Fitting a minibinder to a cupin barrel

How can a small helical protein cover nonpolar side chains while satisfying the polar groups scattered among them? That is the problem posed by this site on the Cupin 2 conserved barrel domain protein from Campylobacterales, where methionine, valine and aromatic rings lie alongside histidine, glutamine and charged loops.

Target sequence: MKRYVLLGLIGVCLSTHIFAQEGEKTMQTISKVESRASIDVKQSEYKNYFTGDVRVDMLYPQSNTKTHSGAHVTFEPRARTNWHVHPAGQHIIVTSGVGYYQTWGEPMQIIKAGDVVWIPVGVKHWHGASKEIAMTHLVVTGADEHGKNVEWLEPVSDEQYFSKN

Starting binder, 73 residues: SEIAEAAEKEAESLASRLKDFPENGRDKGPAALAEAGSLYEAAFILLSEYPGYVDPESKAIQTLYGILIDQVV

The two are predicted to dock like this:
């Protein structure tokens, strides 16, 4: 039983987390793959910022003591983000499959397992899977001094997505 | 169940307190950013450690999903 207490469940969970933060300052921690939030984007309020099927597996959130977040994001074929901007930039590391990345005004780039993409501050871009092969990437994303991580823009049209690259 | 009801109430509280934070962060200052960080961690814990007690069709849960997605994409 992992700390199930009837009326105090959420409070006990939050207290345990605060205690773990204090222990984290003096001890390393290990986050197990079995205890990881996994989000189907279609089950979120932000589903309209994506085209196609996308799953986000959260590794760690931005917090008081962590200025960056980490996640694996899996795009099914043809699935993709809207155009968007990261006020603090973003690293993308492709862990499997084949994807596309495009900076506004530039040709689309093919990215594949092992590739690392640095997306500079303020650059309008999108990323997603290729036409026939799903893509998973690790993302490491920071926030600016005001806590902003992303500014969402318009969808990537089929004409933009299927253009020759 | 009481646990599911407590989880939903916590989700509603977290969603309300985190709503529009990324859009309004510029006006908040360091104390507000620290509070938001604690709330993000609480949301992560709720969704990762209590998945059987959250309703994915709940509006509050769907809001928290979006808020966390916003951090990482």
């Amino acid at each position: 039983m992992k700390r199930y207490v009837l009326l105090g469940l959420i409070g006990v969970c939050l207290s345990t987390h605060i205690f773990a933060q204090e222990g984290e300052k003096t001890m390393q921690t290990i986050s197990k793959v079995e205890s990881r939030a996994s989000i189907d984007v279609k089950q979120s309020e932000y589903k309209n910022y994506f085209t196609g099927d996308v799953r986000v597996d959260m590794l760690y959130p931005q917090s008081n003591t962590k200025t960056h977040s980490g996640a694996h994001v899996t795009f099914e074929p043809r699935a993709r983000t809207n155009w968007h901007v990261h006020p603090a930039g973003q690293h993308i590391i492709v862990t499997s499959g084949v994807g596309y990345y495009q900076t506004w005004g530039e040709p689309m780039q093919i990215i594949k397992a092992g590739d690392v993409v640095w997306i500079p501050v303020g650059v309008k871009h999108w990323h997603g899977a290729s036409k026939e092969i799903a893509m998973t990437h690790l993302v490491v994303t920071g926030a600016d001094e005001h806590g902003k991580n992303v500014e969402w823009l318009e969808p990537v049209s089929d004409e933009q997505y299927f253009s020759k690259n | 169940s009481e646990i599911a009801e407590a989880a939903e109430k916590e989700a509603e509280s977290l969603a309300s307190r985190l709503k529009d934070f990324p859009e309004n962060g510029r006006d908040k200052g360091p104390a507000a950013l620290a509070e938001a960080g604690s709330l993000y961690e609480a949301a992560f814990i709720l969704l990762s450690e209590y998945p059987g007690y959250v309703d994915p069709e709940s509006k509050a849960i769907q809001t928290l999903y979006g808020i966390l997605i916003d951090q990482v994409v």

Every verdict on binding here comes from a computed assessment of a computed structure, and nothing is measured.

At the start, the binder's helix 2 lies against target residues M58 to K66, while helix 3 and the chain's end reach the barrel strands and neighbouring loops. Each round makes substitutions in the incumbent, the best binder so far, and is judged against it.

Q: Should I prioritize Q to L at position 71 when choosing which binders to make?

A: Yes, predicted binding rises. On helix 3, the glutamine touches target Q62 and hydrogen bonds to its backbone. Leucine gives up that bond but adds packing against target M58 and P61, while its backbone keeps a bond to target S69 and gains one to N149. Covering these nonpolar neighbours appears to repay the lost bond. L71 joins the incumbent.

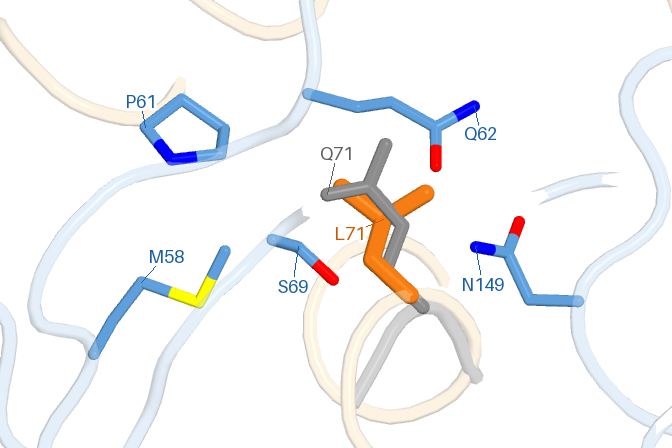
Q to L at position 71, with the old side chain gray, the new one orange, and target M58, P61, Q62, S69 and N149 blue. Only one of the repeated predictions is pictured each time, with dashes for its possible hydrogen bonds; the description keeps to bonds found in a majority of the models.

Q: Up, down or flat: where does predicted binding go after Y to H at position 65 with L to N at position 71?

A: Down. Binder Y65, on helix 3, rests against target I39, Q43 and S44, and binder L71 covers target M58 and P61. Both replacements are more polar and probably cover these surfaces less well, but the variant has no reliable placement on the target, and neither can be blamed alone.

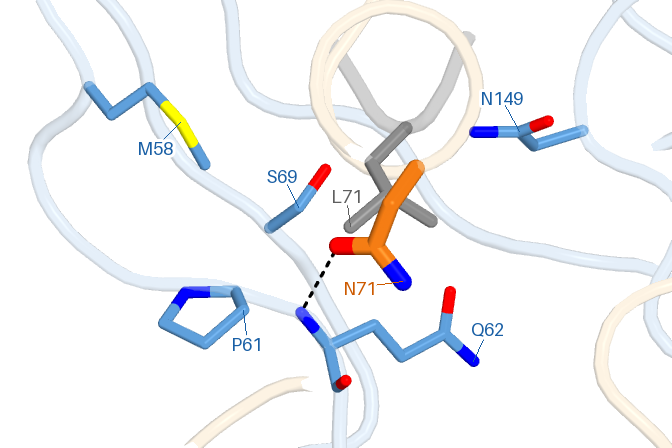
L to N at position 71, beside target M58, P61 and Q62.

Q: Is the interaction likely to be reinforced by L to A at position 68?

A: No, it is predicted to be severely undermined. This helix 3 leucine spans target I39 and M58. The variant cannot be placed with confidence, plausibly because alanine's methyl group is too short to fill that hydrophobic space.

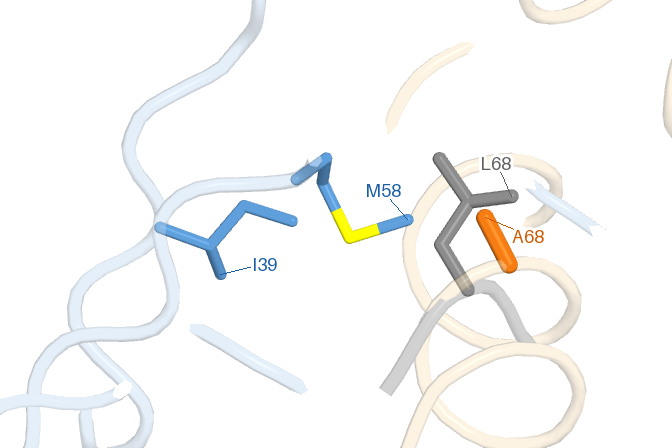
L to A at position 68, with target I39 and M58.

Q: Is predicted binding lower or higher after A to R at position 7 with E to T at position 49?

A: Much lower. Binder A7, on helix 1, has no lasting contact with the target, and E49, on helix 2, only grazes target S35. The pair makes the binder more positive and might disturb its helices, but the contacts do not explain why its placement becomes uncertain.

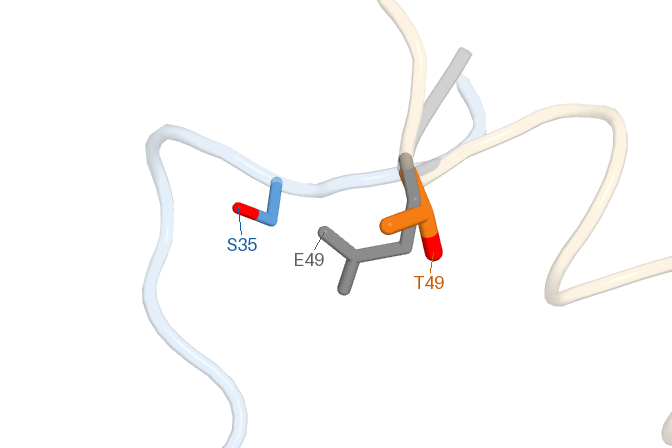
E to T at position 49 near target S35, with the variant laid onto the earlier design's pose.

Q: Is V to I at position 73 favourable or unfavourable for predicted binding?

A: Strongly unfavourable. The binder's terminal valine nestles against target F50 and W152, with its backbone hydrogen bonded to target H86 and Q90. Isoleucine adds only a methylene group, yet no dependable complex emerges. This suggests a closely fitted pocket where hydrophobicity alone is insufficient.

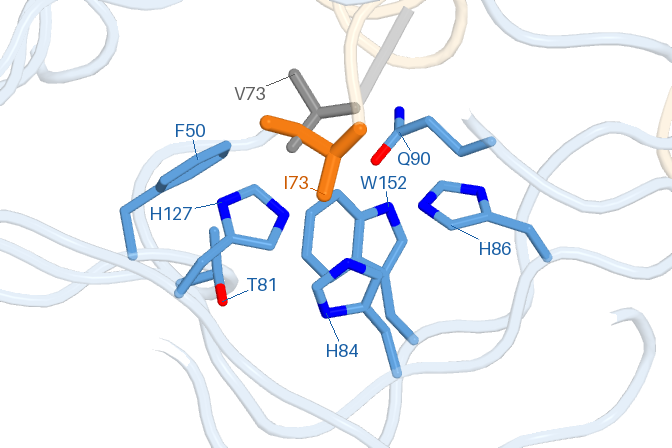
V to I at position 73, among target F50, H84, H86, Q90 and W152.

Q: Does Y to R at position 65 deserve priority among binders to make?

A: No, predicted binding falls sharply. Tyrosine offers a broad, flat ring to target I39, Q43 and S44. A flexible, charged arginine probably cannot reproduce that packing, although its own contacts are too uncertain to read.

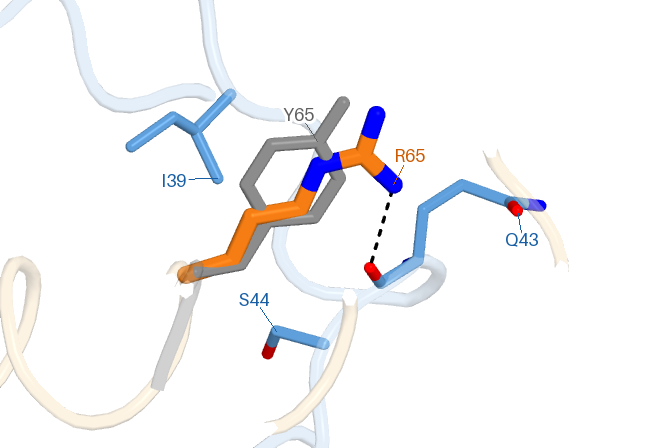
Y to R at position 65, with target I39, Q43 and S44.

Q: Does modelled binding go up, go down or stay flat after Q to Y at position 62?

A: Far down. Binder Q62, on helix 3, lies against target Q43 and S44 and shares a backbone-to-backbone hydrogen bond with target E45. A bulky ring may obstruct so close an approach, which would fit the variant's lack of a settled position.

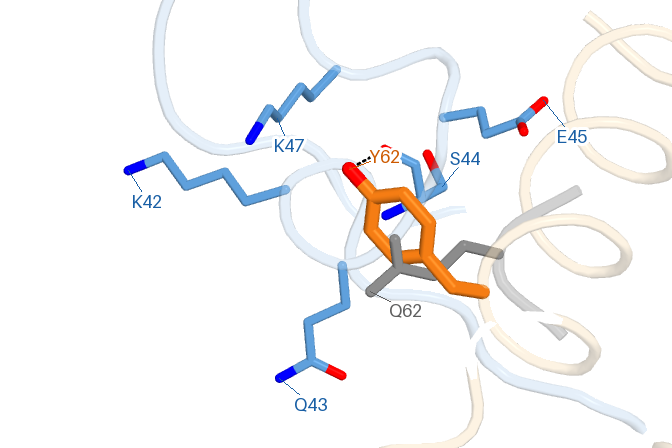
Q to Y at position 62, beside target Q43, S44 and E45.

Q: Are Y to T at position 40 and Y to I at position 53 together likely to reinforce the interaction?

A: No, they are expected to weaken it greatly. Binder Y40, on helix 2, has leaned on target Q62 since the first round, while Y53, in a loop, brushes target L6. Removing the rings could cost packing at the interface or within the binder, but the complex is uncertain and the effects cannot be separated.

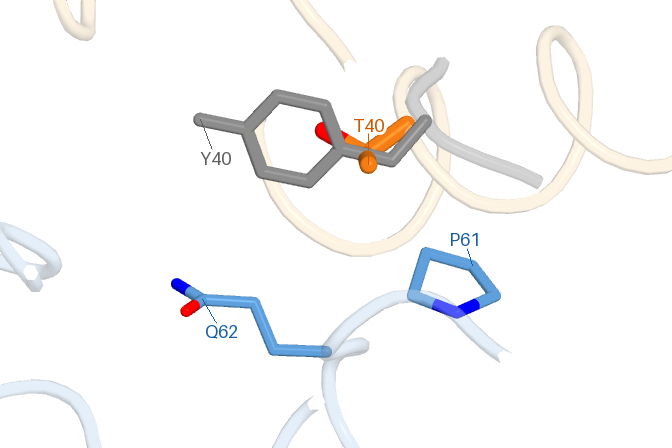
Y to T at position 40, near target P61 and Q62.

Q: Is computed binding lower or higher after Y to M at position 50?

A: Lower. This helix 2 tyrosine contacts L6 in the target's hydrophobic N-terminal stretch. Methionine is nonpolar but yields no trustworthy arrangement, so the ring's shape may matter. That inference is tentative, since the tyrosine's partner varies and is target C13 in the starting design.

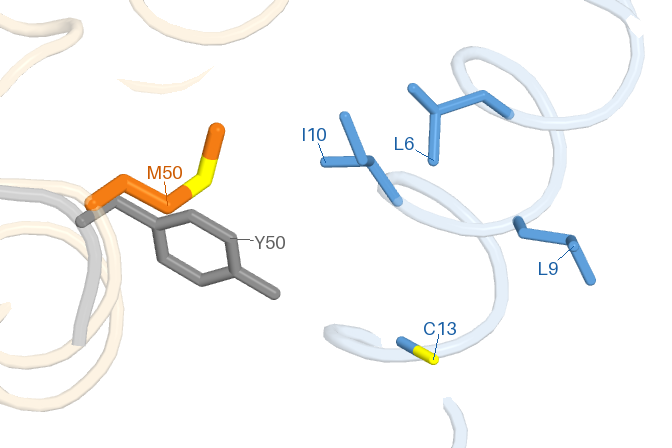
Y to M at position 50, with target L6, L9, I10 and C13.

Q: Is D to T at position 27 with V to S at position 73 favourable or unfavourable?

A: Unfavourable for predicted binding. Binder D27 sits in a loop with no consistent target partner at this stage, whereas binder V73 meets target F50 and W152. A small, polar serine seems ill suited to those rings, though the variant's placement is unresolved and either substitution could contribute.

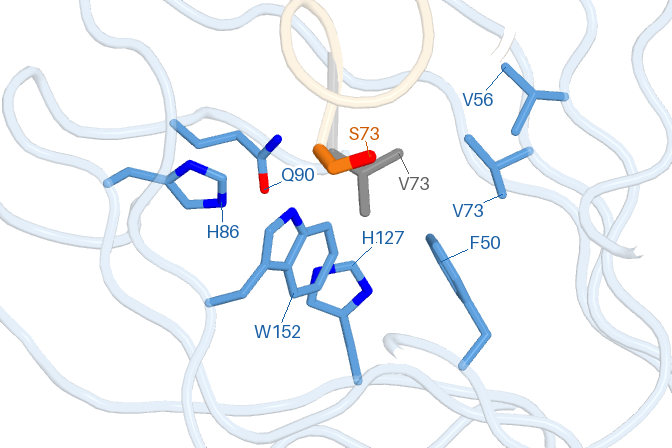
V to S at position 73, among target F50, H86, Q90 and W152.

Q: Should I prioritize a binder carrying S to R at position 48 and V to L at position 73?

A: No, expected binding drops steeply. Binder S48, on helix 2, sits against target R36 and A37, so arginine would bring like charges together. Leucine may also overfill the terminal valine's pocket. With no credible complex to inspect, both explanations remain open.

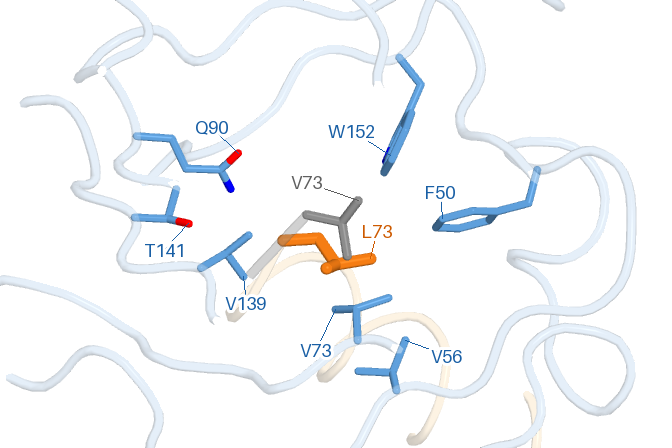
V to L at position 73, with target F50, V56, Q90 and W152.

Q: Up, down or flat: what is predicted for binding after I to Q at position 45 with P to K at position 51?

A: Up. On helix 2, position 45 trades packing against target H17 for a glancing touch on target L7 and G8. In the following loop, where proline has no regular partner, lysine hydrogen bonds to the backbone of target E34 and R36. Backbone carbonyls suit such a donor, so these bonds may help, but neither substitution is tested alone.

Nearby, binder F44 shifts from target A37 to R36, binder S48 swaps packing on target A37 for a bond to its backbone, and binder P56 meets target Q43. Q45 and K51 join L71 in the incumbent.

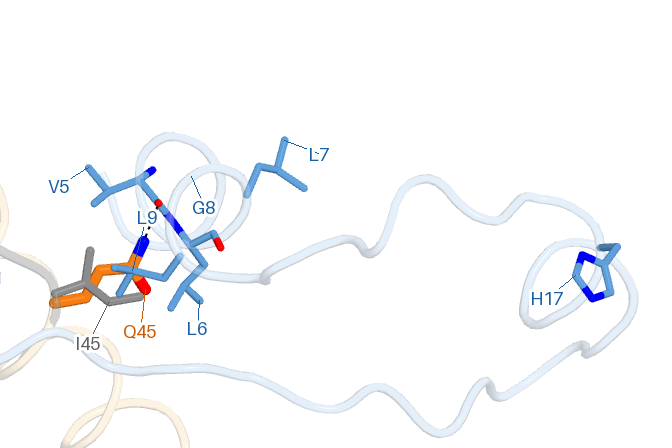
I to Q at position 45, near target L7, G8 and H17.

Q: Is the interaction likely to be reinforced by Y to L at position 65 with L to F at position 71?

A: No, a large loss is predicted. The pair removes the ring facing target I39 and introduces one beside target M58 and P61, leaving the binding geometry in doubt. One site may be underfilled and the other crowded, though their shares of the loss are unknown.

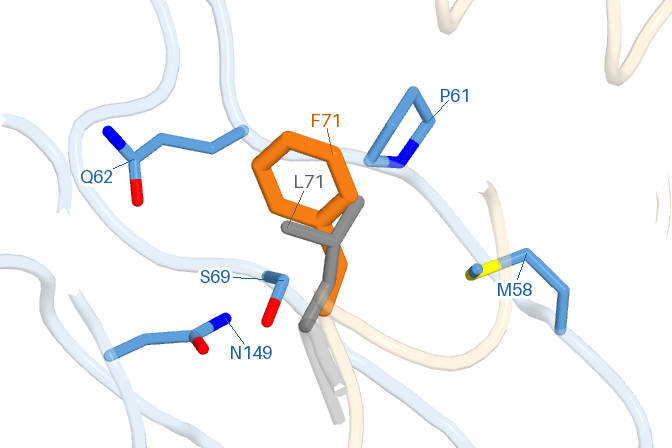
L to F at position 71, beside target M58, P61 and Q62.

Q: Is predicted binding lower or higher after P to A at position 22?

A: Much higher. Neither residue at this helix 1 position keeps contact with the target. However, R26 in the adjoining binder loop now packs against target H146 and K148 and bonds to the H146 backbone, while binder S48 lets go of target R36 and A37. Proline restricts the backbone and lacks an amide hydrogen, so alanine plausibly lets the helix end and loop settle closer to the target. A22 is carried forward.

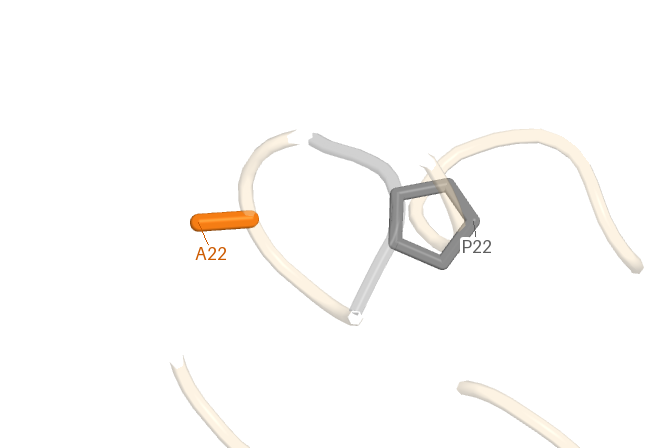
P to A at position 22, with the old binder laid onto the new pose and no target residue close enough to draw.

Q: Is I to F at position 69 favourable or unfavourable for modelled binding?

A: Very unfavourable. This helix 3 isoleucine fits among target I39, V41, F50 and V56. Phenylalanine keeps those partners and adds target Y46, but the binder shifts. Its K19 loses a salt bridge to target E45, its K51 loses the bond to target E34, and its F44 moves from target R36 to Y60. The larger ring seems to gain local contact by displacing the wider interface.

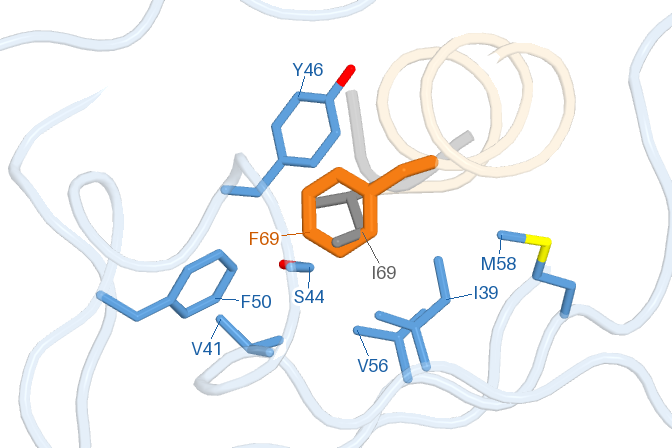
I to F at position 69, among target I39, V41, Y46, F50 and V56.

Q: Is A to E at position 34 worth prioritizing?

A: No, predicted binding falls. Either side chain at this helix 2 position merely skims target N64. Elsewhere, binder Y40 and S48 gain bonds to the target backbone, but binder E41 loses its salt bridge to target K66, and binder L33 and L71 leave target H146 and Q62, respectively. The cost appears indirect, as the local contact does not explain it.

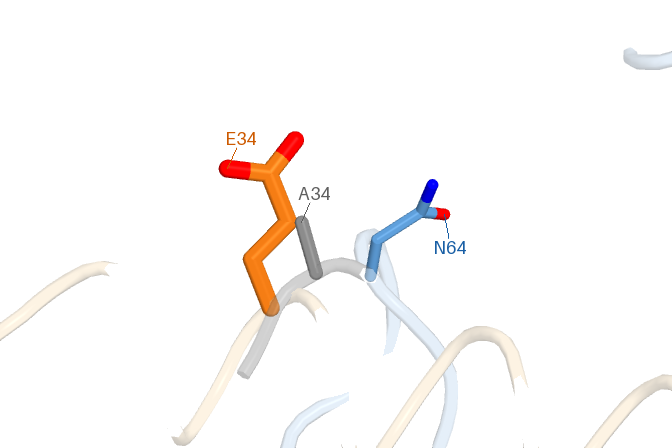
A to E at position 34, near target N64.

Q: Is computed binding up, down or flat after E to I at position 41?

A: Down. The helix 2 glutamate touches target S63 and pairs with target K66. Isoleucine keeps the former contact and adds target P61, but cannot form a salt bridge. Binder S38 also loses its bond to target N64, and binder P56 leaves target Q43. The polar losses probably outweigh the gains, which include binder S48 returning to target R36 and A37.

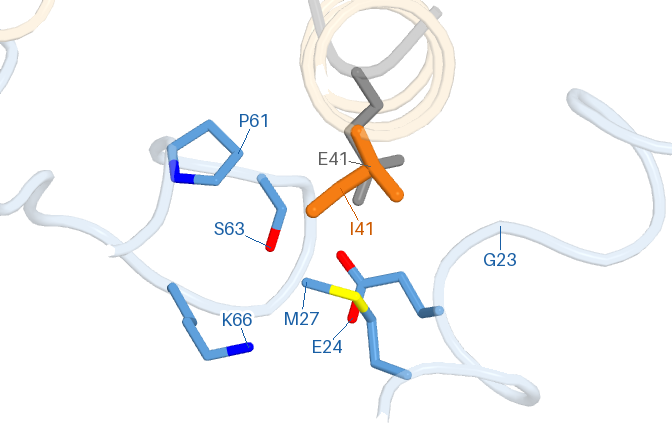
E to I at position 41, with target P61, S63 and K66.

Q: Are L to S at position 68 and V to R at position 73 likely to reinforce the interaction?

A: No, they are predicted to undermine it heavily. Serine withdraws hydrophobic bulk from target I39 and M58, while a long, charged arginine replaces the valine that fits against target F50 and W152. No convincing complex results, and earlier rounds suggest that either change could be harmful.

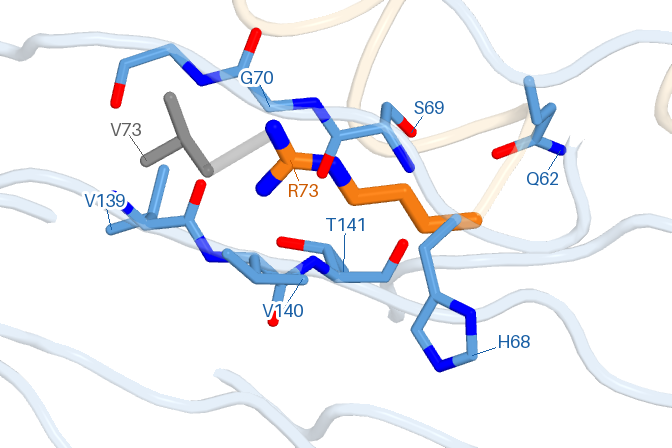
V to R at position 73 near target S69, G70, A71 and T141, with the variant laid onto the earlier design's pose.

Q: Is expected binding lower or higher after P to Q at position 56 with G to M at position 66?

A: Far lower. Binder P56, in a loop, rests on target Q43, and G66, on helix 3, lightly touches target S44, E45 and Y46. Glutamine may loosen the loop, and methionine may lack room. The variant's position is too doubtful to distinguish these possibilities.

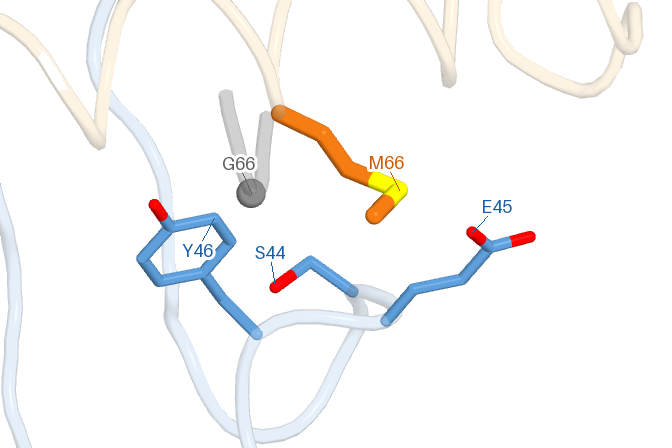
G to M at position 66, beside target S44, E45 and Y46.

The best design overall carries P to A at position 22, I to Q at position 45, P to K at position 51 and Q to L at position 71. Its interface is modelled with confidence, and its predicted binding is far better than that of the starting binder.

Final sequence: SEIAEAAEKEAESLASRLKDFAENGRDKGPAALAEAGSLYEAAFQLLSEYKGYVDPESKAIQTLYGILIDLVV

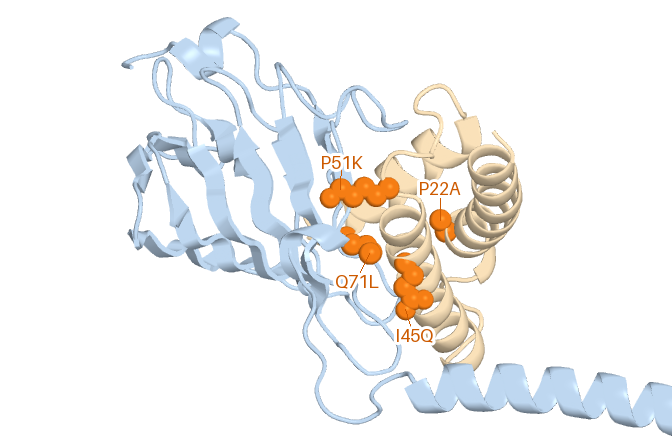
The whole final complex, with the target pale blue, the binder pale orange and side chains that differ from the start as orange spheres.

What does this target want from a binder? The predictions favour closely sized hydrophobic side chains along helix 3 and the terminus. Binder L68 and L71 cover target M58, binder I69 fits the cluster around target V56, and binder V73 meets target F50 and W152 while its backbone bonds to target H84, H86 and Q90. Tyrosine at binder position 65 and glutamine at 62 suit the target loop around Q43.

Around this core, the predictions favour glutamate at binder position 41 facing target K66, glutamine at 45 together with a lysine at 51 that reaches the target backbone, and alanine at 22, which seems to help the binder's loop engage target H146. They also favour keeping the binder's Y50 and A34. They disfavour shrinking position 68, enlarging 69 or 73, and trading the salt bridge at 41 for nonpolar contact. In these models, added hydrophobic surface helps only where its shape fits.